Designing a minibinder against a TOBE domain-containing protein

The target is a TOBE domain-containing protein from Phycisphaerales, possibly a single domain of it.

Target sequence: MFLKRIDQGKTMSNTTTASPLAKGTLVQQSEGKIVLGLPGSEYQLHLLTDAALTPSVTGKITGTITAEAQRVDKTQNGTGGRFIEPVYGRPRRIQGRITATDTAANTITVFAACPVVCSFATDQSASDFEVGQTVTFDVKPGAKFAQA

Starting binder, 76 residues: MTDRERVRALFRIVKEAGDQQVYQDVVFDLITPEQEKIMIKEMKEYKREEKGFTEEEIKHLEKSGLGIDSKPKSQQ

Folding the sequences together gives this model.
Amino acid sequence: MFLKRIDQGKTMSNTTTASPLAKGTLVQQSEGKIVLGLPGSEYQLHLLTDAALTPSVTGKITGTITAEAQRVDKTQNGTGGRFIEPVYGRPRRIQGRITATDTAANTITVFAACPVVCSFATDQSASDFEVGQTVTFDVKPGAKFAQA
Amino acid sequence: MTDRERVRALFRIVKEAGDQQVYQDVVFDLITPEQEKIMIKEMKEYKREEKGFTEEEIKHLEKSGLGIDSKPKSQQ
Repeated sequence: MFLKRIDQGKTMSNTTTASPLAKGTLVQQSEGKIVLGLPGSEYQLHLLTDAALTPSVTGKITGTITAEAQRVDKTQNGTGGRFIEPVYGRPRRIQGRITATDTAANTITVFAACPVVCSFATDQSASDFEVGQTVTFDVKPGAKFAQA
Repeated sequence: MTDRERVRALFRIVKEAGDQQVYQDVVFDLITPEQEKIMIKEMKEYKREEKGFTEEEIKHLEKSGLGIDSKPKSQQ
């Protein structure tokens, strides 16, 4: 049993354990591309892939979505909700809550319609952000899914 | 138990948790594709009847994402 290290909340905030894995249904797979349906929603995200994927017999699949964020803006708390835009198509804009930062990889994980691991196309870095912040940003083409 | 009865029971758990990850996990792990269609309808009805979403906001949920913890304009 670990002691009450959780009362060192600073470390726990930076290491919040929300899964970086997106869960979904493989709606369509073609060479280098997929359509991923998100659970309990009408989202159908168009994502690139490097390899053929192997969903379950019911089409379920789990993996990491990565994207390259343009300028990431911190937004007012409690406004605007969580989303990926558009619902049908390649991700173009993401709004969500930061659940993890990784200064070594220089990424932030944003929980929007699903978790998305975001690198930066700008000079921003993961150290500019904190877990719990709500952010909004455009993403470059090329959001990718890698099966776990 | 019918699909509708099962979905309603699971949706009660989702509502009590009020947590988007719980919603996604229930849908991903515990229900069939047929039951998922029913769950999506239940979520939309919940937003309309219990959370104060307007019909226009319900239509817009596809763009803003369907989630248990989203708030309508009237509560922002």

The site on the target combines strand residues, including Lys23, Lys60, Phe83 and Phe111, with loops carrying Leu38 to Tyr43, Arg82 and Ala113. All structures and outcomes here come from computation, not experiment. Each round alters the best binder so far, called the reference, which is initially the starting design.

1. What happens with E36R, E62A and K63Q? Binder Glu36 hydrogen-bonds to the target's Gly40 backbone, Glu62 lies against the like-charged target Glu42, and Lys63 grazes target Ile84 and Val87. The set is expected to reduce affinity. No reliable binding pose emerges, so the cause cannot be traced.

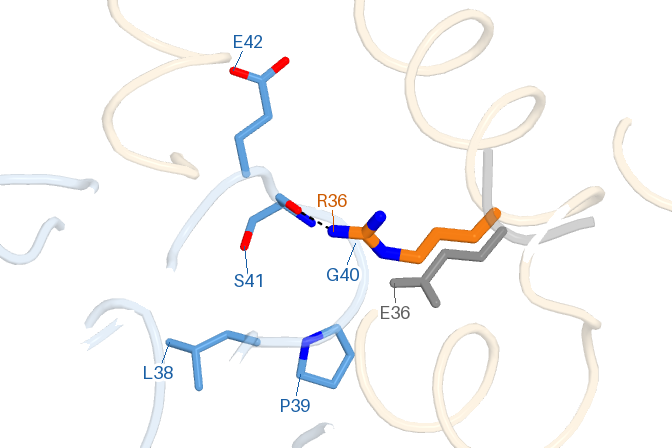
E36R near target Leu38 to Glu42, with the old side chain gray, the new one orange and target residues blue. Dashes in these pictures mark polar contacts in a single prediction; only those that persist from model to model count as bonds in the text.

2. How do F28S, S64T and D69Y fare? Binder Phe28 rests on target Lys23, Gly24, Pro39 and Lys60, Ser64 brushes target Tyr43, Arg82 and Phe83, and Asp69 forms a salt bridge with that arginine. The variant scores far below the reference. Its placement is uncertain, but losing both a ring and a charge pair may be costly.

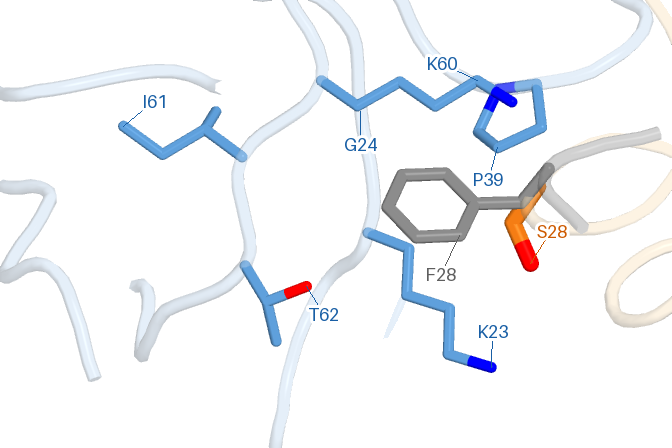
F28S, laid onto the earlier design's pose, near target Lys23, Pro39 and Lys60.

3. What does D25E do to binder Asp25's salt bridge with target Lys23? The substitution is predicted to diminish binding. Glutamate hardly reaches the lysine, suggesting that the shorter acid positions its charge better.

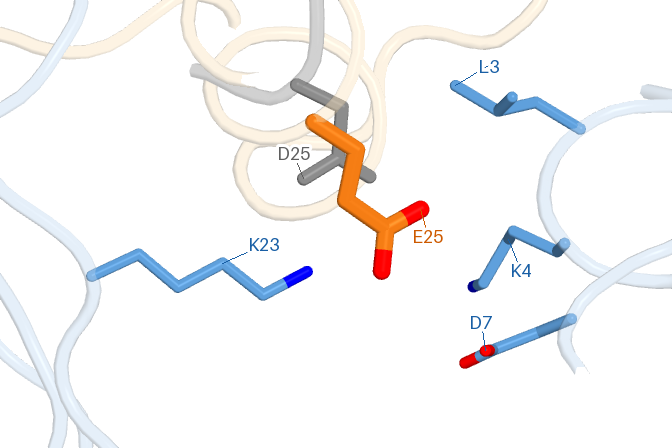
D25E beside target Lys23.

4. What comes of S64T, L66F and K73L? Binder Ser64 and Leu66 only skim the target, both near its Tyr43, and Lys73 has no lasting contact. Together they are expected to enhance affinity, and this becomes the reference. None of the new side chains holds a steady contact, although binder Gln76 gains a hydrogen bond to the target's Gly80 backbone. The benefit may be indirect.

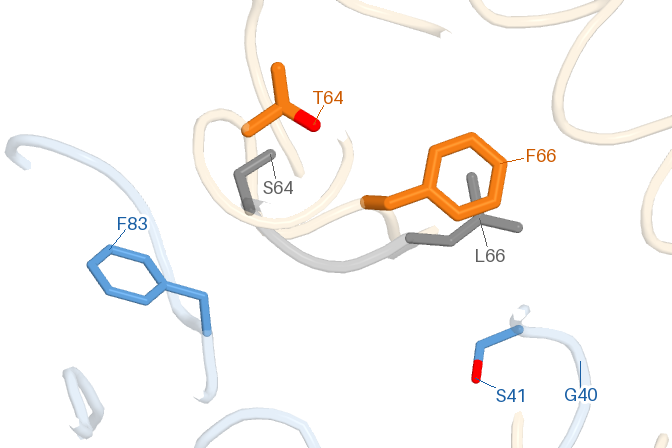
S64T and L66F with target Gly40, Ser41 and Phe83.

5. And D19S, I31L and K47F? Binder Ile31 grazes target Lys60, while Asp19 and Lys47 make no steady contact. The trio is predicted to boost binding and is carried forward. The new residues are no more engaged, but the pose shifts: binder Gln24 adds a hydrogen bond to the target's Pro39 backbone and packs against target Ala113, and Asp25 settles against target Lys23. These gains may outweigh packing lost by binder Glu36 and Ile40.

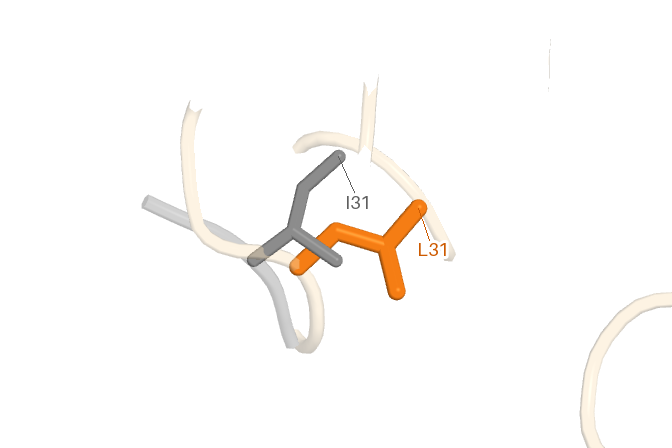
I31L, with no target residue close enough to be drawn.

6. What about F28Y, K63Y and Q76F? Binder Phe28 covers the target's Lys23 to Lys60 patch, Lys63 now pairs backbones with target Glu42, and Gln76 brushes target Gly78 and Thr79. The set is predicted to be very harmful. Yet Tyr28 adds hydrogen bonds to target Ile61 and Thr62, Tyr63 keeps its predecessor's contacts, and Phe76 meets target Thr79. Packing lost at binder Gln24 and Asp25 may count for more.

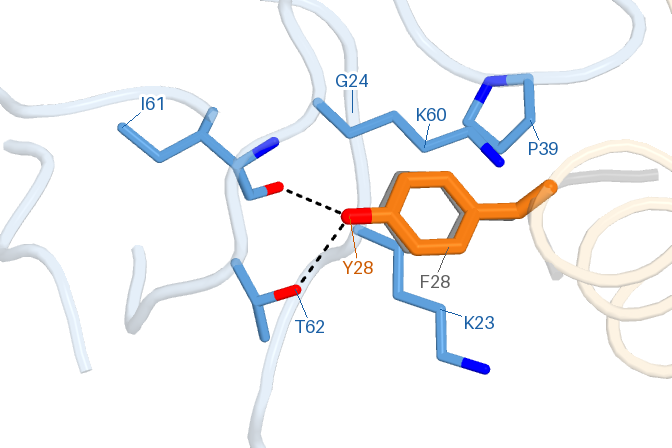
F28Y among target Lys23, Pro39, Lys60, Ile61 and Thr62.

7. Where do Y23N, E62Y and K63M lead? Binder Tyr23 lies on target Gly40 and hydrogen-bonds to its backbone, while Glu62 and Lys63 bond to the backbone of target Glu42. Predicted binding diminishes sharply. With no trustworthy pose, loss of the tyrosine is only one suspect.

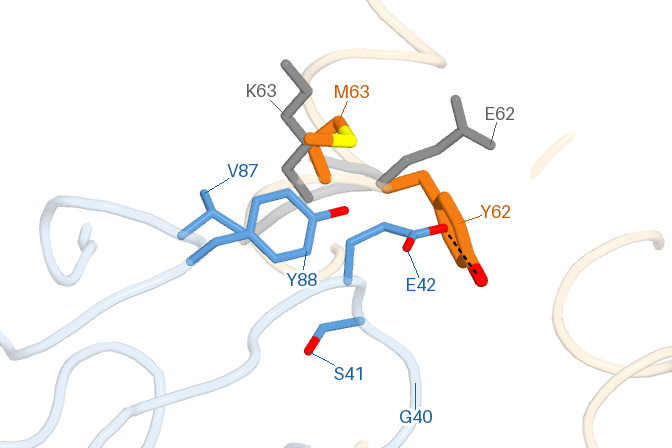
K63M and E62Y near target Gly40, Ser41 and Glu42.

8. How does the binder respond to Y23F, D25E and D29E? Its Tyr23 bonds to target Gly40, and both aspartates pair with target Lys23. These conservative substitutions score far below the reference. Both salt bridges survive, and Phe23 still covers the glycine but cannot hydrogen-bond. The missing hydroxyl and looser packing at position 25 could both contribute.

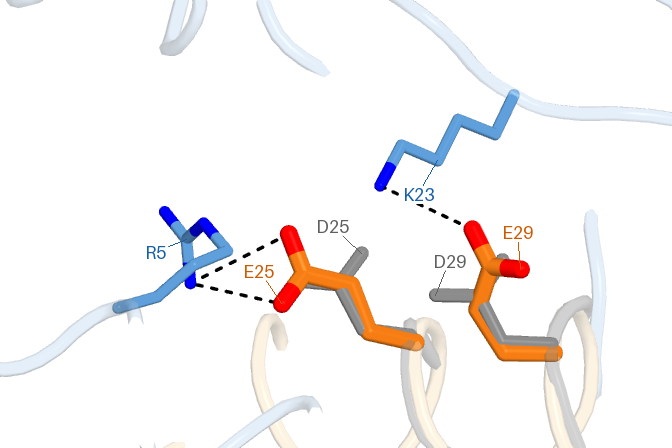
D25E and D29E with target Arg5 and Lys23.

9. What follows from Q24R, D25M and F28L? Binder Gln24 bonds to the backbones of target Pro39 and Ala113, while Asp25 and Phe28 flank target Lys23. Affinity is expected to fall greatly. No dependable pose is found, perhaps because three neighboring contact points change at once.

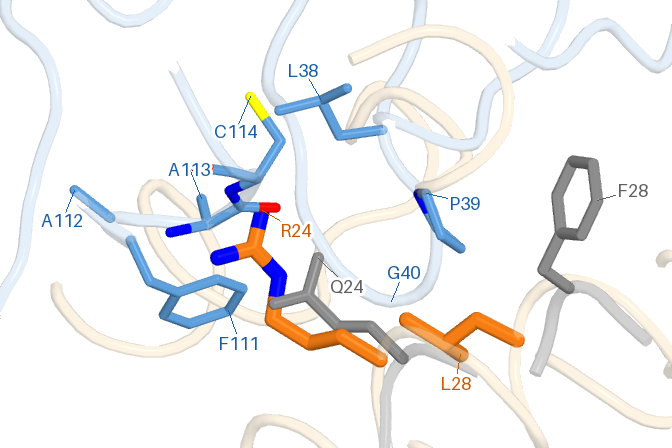
F28L and Q24R, laid onto the earlier design's pose, near target Pro39, Phe111 and Ala113.

10. What does F28S do alone, replacing the ring that spans target Lys23, Gly24, Pro39 and Lys60? It is predicted to be severely harmful. Serine keeps the backbone hydrogen bond to target Lys60 but no longer packs against that residue or Gly24, and binder Tyr23 loses its bond to target Gly40. The ring probably both fills this patch and steadies its helix.

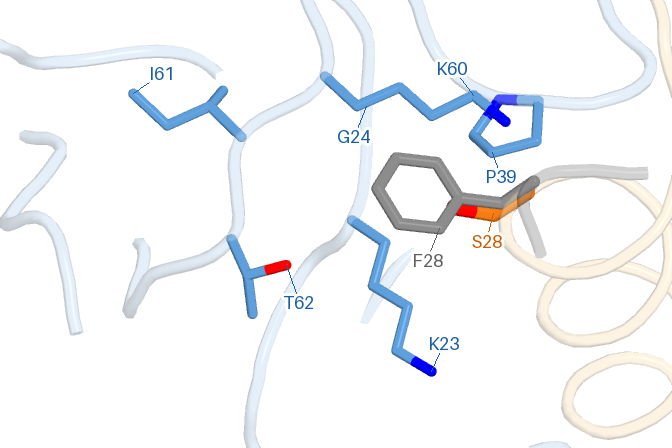
F28S facing target Lys23, Gly24, Pro39 and Lys60.

11. How do Q20I, T64L and D69N compare? Binder Gln20 rests on target Phe111, Thr64 on target Tyr43, and Asp69 pairs with target Arg82. They score below the reference. In a shifted pose, Ile20 meets the arginine and Leu64 stays on the tyrosine. Neutral Asn69 cannot form the salt bridge, a plausible cost alongside contacts lost by binder Gln24.

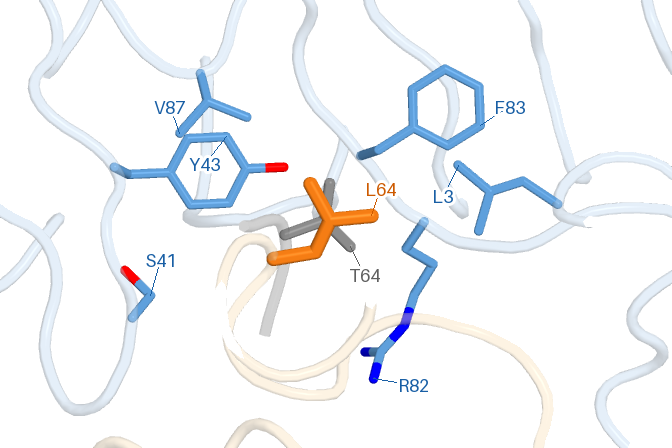
T64L near target Tyr43, Arg82 and Phe83.

12. What is the effect of F66E, where binder Phe66 only brushes target Gly40? It is expected to reduce affinity greatly. Glu66 reaches target Gly81 and hydrogen-bonds to the Arg82 backbone, but binder Gln24 and Asp25 lose contacts. The new attachment may pull the binder out of its better alignment.

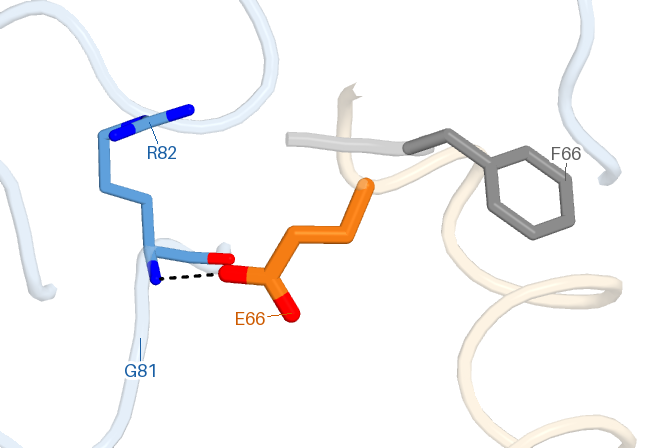
F66E beside target Gly81 and Arg82.

13. What does D69E make of binder Asp69's salt bridge with target Arg82? The substitution is predicted to be helpful and joins the reference. The bridge persists, binder Gln20 gains packing and a hydrogen bond at target Ala113, and Phe28 reaches target Thr62, although Asp25 packs less closely. The longer acid may hold the arginine while letting the binder's second helix settle.

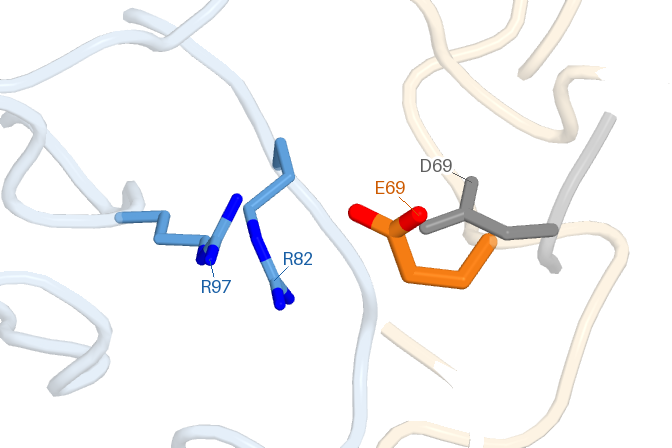
D69E with target Arg82 and Arg97.

14. What happens with Q21E, E62S and T64I? Binder Gln21 lies on target Phe111, Glu62 is near the like-charged target Glu42, and Thr64 rests on target Tyr43 and Phe83. A large drop in affinity is expected. Glu21 gains a salt bridge to target Arg82, Ser62 removes the repulsion, and Ile64 packs as before. However, binder Gln20 and Gln24 each lose a hydrogen bond to the target backbone, which may matter more.

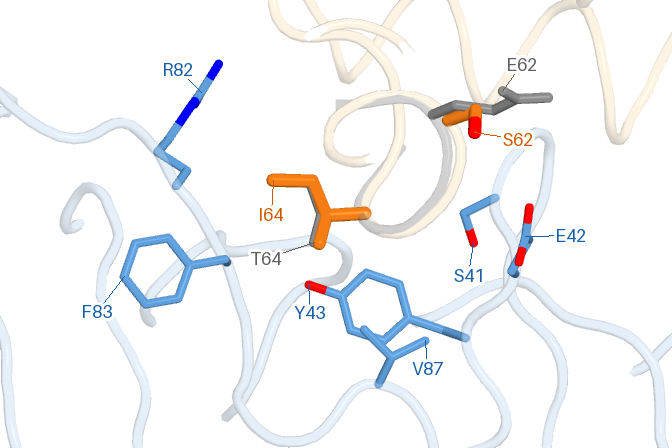
T64I and E62S near target Glu42, Tyr43 and Phe83.

15. How do Q20H, V27L and E69Y fare? Binder Gln20 engages target Phe111 and Ala113, Val27 covers target Pro39 and Gly40, and Glu69 pairs with target Arg82. The variant scores far below the reference. The pose moves, His20 keeps only the phenylalanine, Leu27 only the proline, and Tyr69 has no steady partner. Binder Tyr23 also leaves target Gly40, so the damage is probably shared.

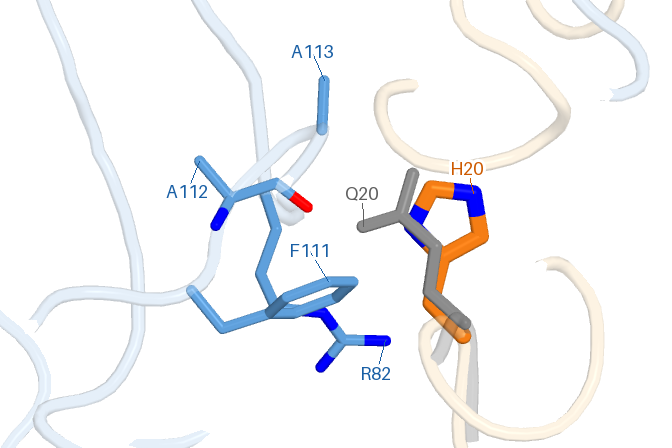
Q20H near target Arg82, Phe111 and Ala113.

16. What about Y23R, at the binder tyrosine that covers and bonds to target Gly40? It is predicted to diminish binding severely. Arginine finds no stable contact, and binder Gln20 and Gln24 lose packing on target Ala113. A flexible, charged chain seems a poor replacement for a flat ring against exposed backbone.

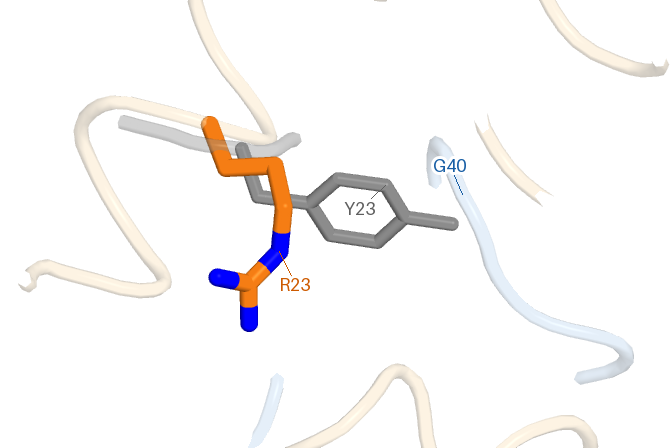
Y23R with target Gly40.

17. And Y23T, at that same contact with target Gly40? This too is predicted to be very harmful. Threonine makes no lasting contact, and binder Gln20 and Gln24 each lose a hydrogen bond. A hydroxyl apparently needs the ring's reach and surface to be useful here.

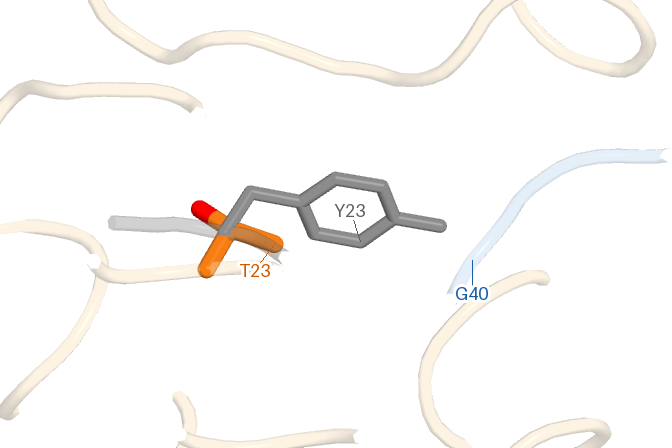
Y23T with target Gly40.

18. What comes of F28L, K63Q and E69R? Binder Phe28 fills its patch out to target Thr62, Lys63 pairs backbones with target Glu42, and Glu69 holds target Arg82. The set is expected to reduce affinity sharply. The pose shifts, Leu28 misses the threonine, and Gln63 keeps the old contacts. Arg69 sits near target Arg82 and Arg97, making charge repulsion a likely contributor.

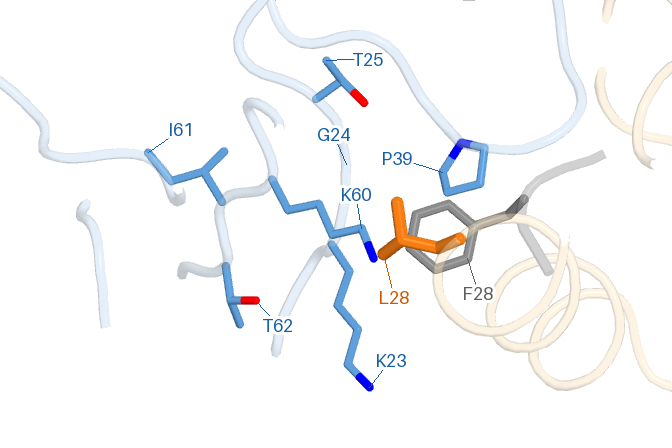
F28L among target Lys23, Pro39, Lys60 and Thr62.

19. What does Q24Y do, where binder Gln24 bonds to the backbones of target Pro39 and Ala113? It is predicted to be harmless, scoring about level, and the reference stays. Tyrosine bonds instead to the target's Lys23 backbone and spreads across its Pro39, Phe111 and Ala113 to Pro115. Broader packing may offset the lost hydrogen bonds.

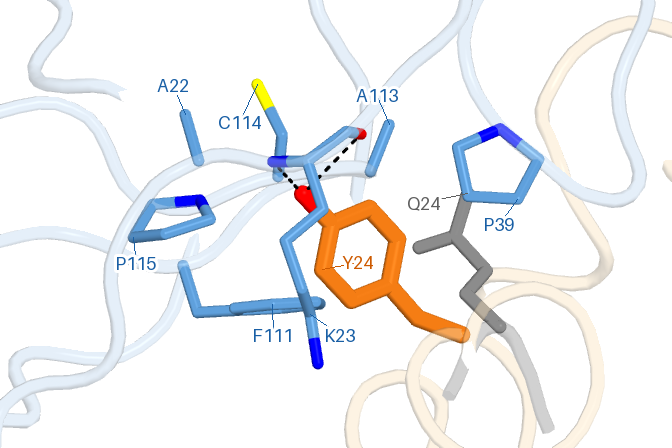
Q24Y among target Lys23, Pro39, Phe111 and Ala113 to Pro115.

The best design is the round 13 reference, carrying D19S, I31L, K47F, S64T, L66F, D69E and K73L. It scores far above the start, with a confidently modelled interface.

Final binder: MTDRERVRALFRIVKEAGSQQVYQDVVFDLLTPEQEKIMIKEMKEYFREEKGFTEEEIKHLEKTGFGIESKPLSQQ

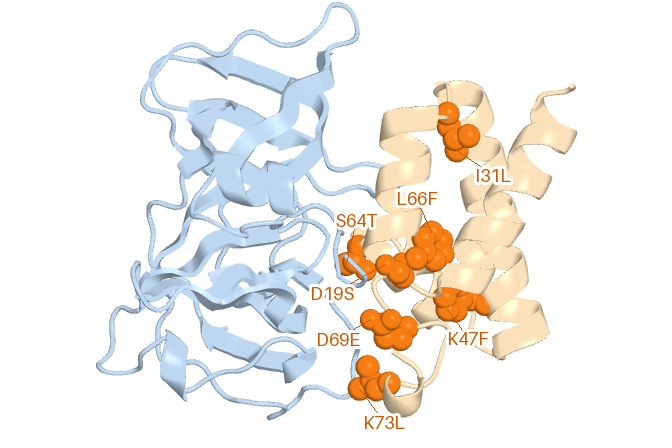
The final complex, with the target pale blue, the binder pale orange and side chains that differ from the start as orange spheres.

The predictions favor a binder whose second helix lies across target Pro39 and Gly40. Binder position 23 wants tyrosine, for its ring and hydroxyl, and position 28 wants phenylalanine, covering the patch between target Lys23 and Lys60. Glutamines at binder positions 20 and 24 bond to the target backbone around Ala113, although 24 also accepts tyrosine.

Acids are favored opposite the target's positive charges: aspartate at binder position 25, supported by Asp29, for target Lys23, and glutamate at 69 for target Arg82. Binder Lys63 and Thr64 add contacts along target Glu42 and Tyr43, but neither was varied alone.

The predictions argue against shrinking the rings at binder positions 23 and 28, lengthening Asp25, placing glutamate at 66 or, on less direct evidence, removing the negative charge at 69. They also disfavor new hydrogen bonds or salt bridges that come at the expense of the second helix's contacts.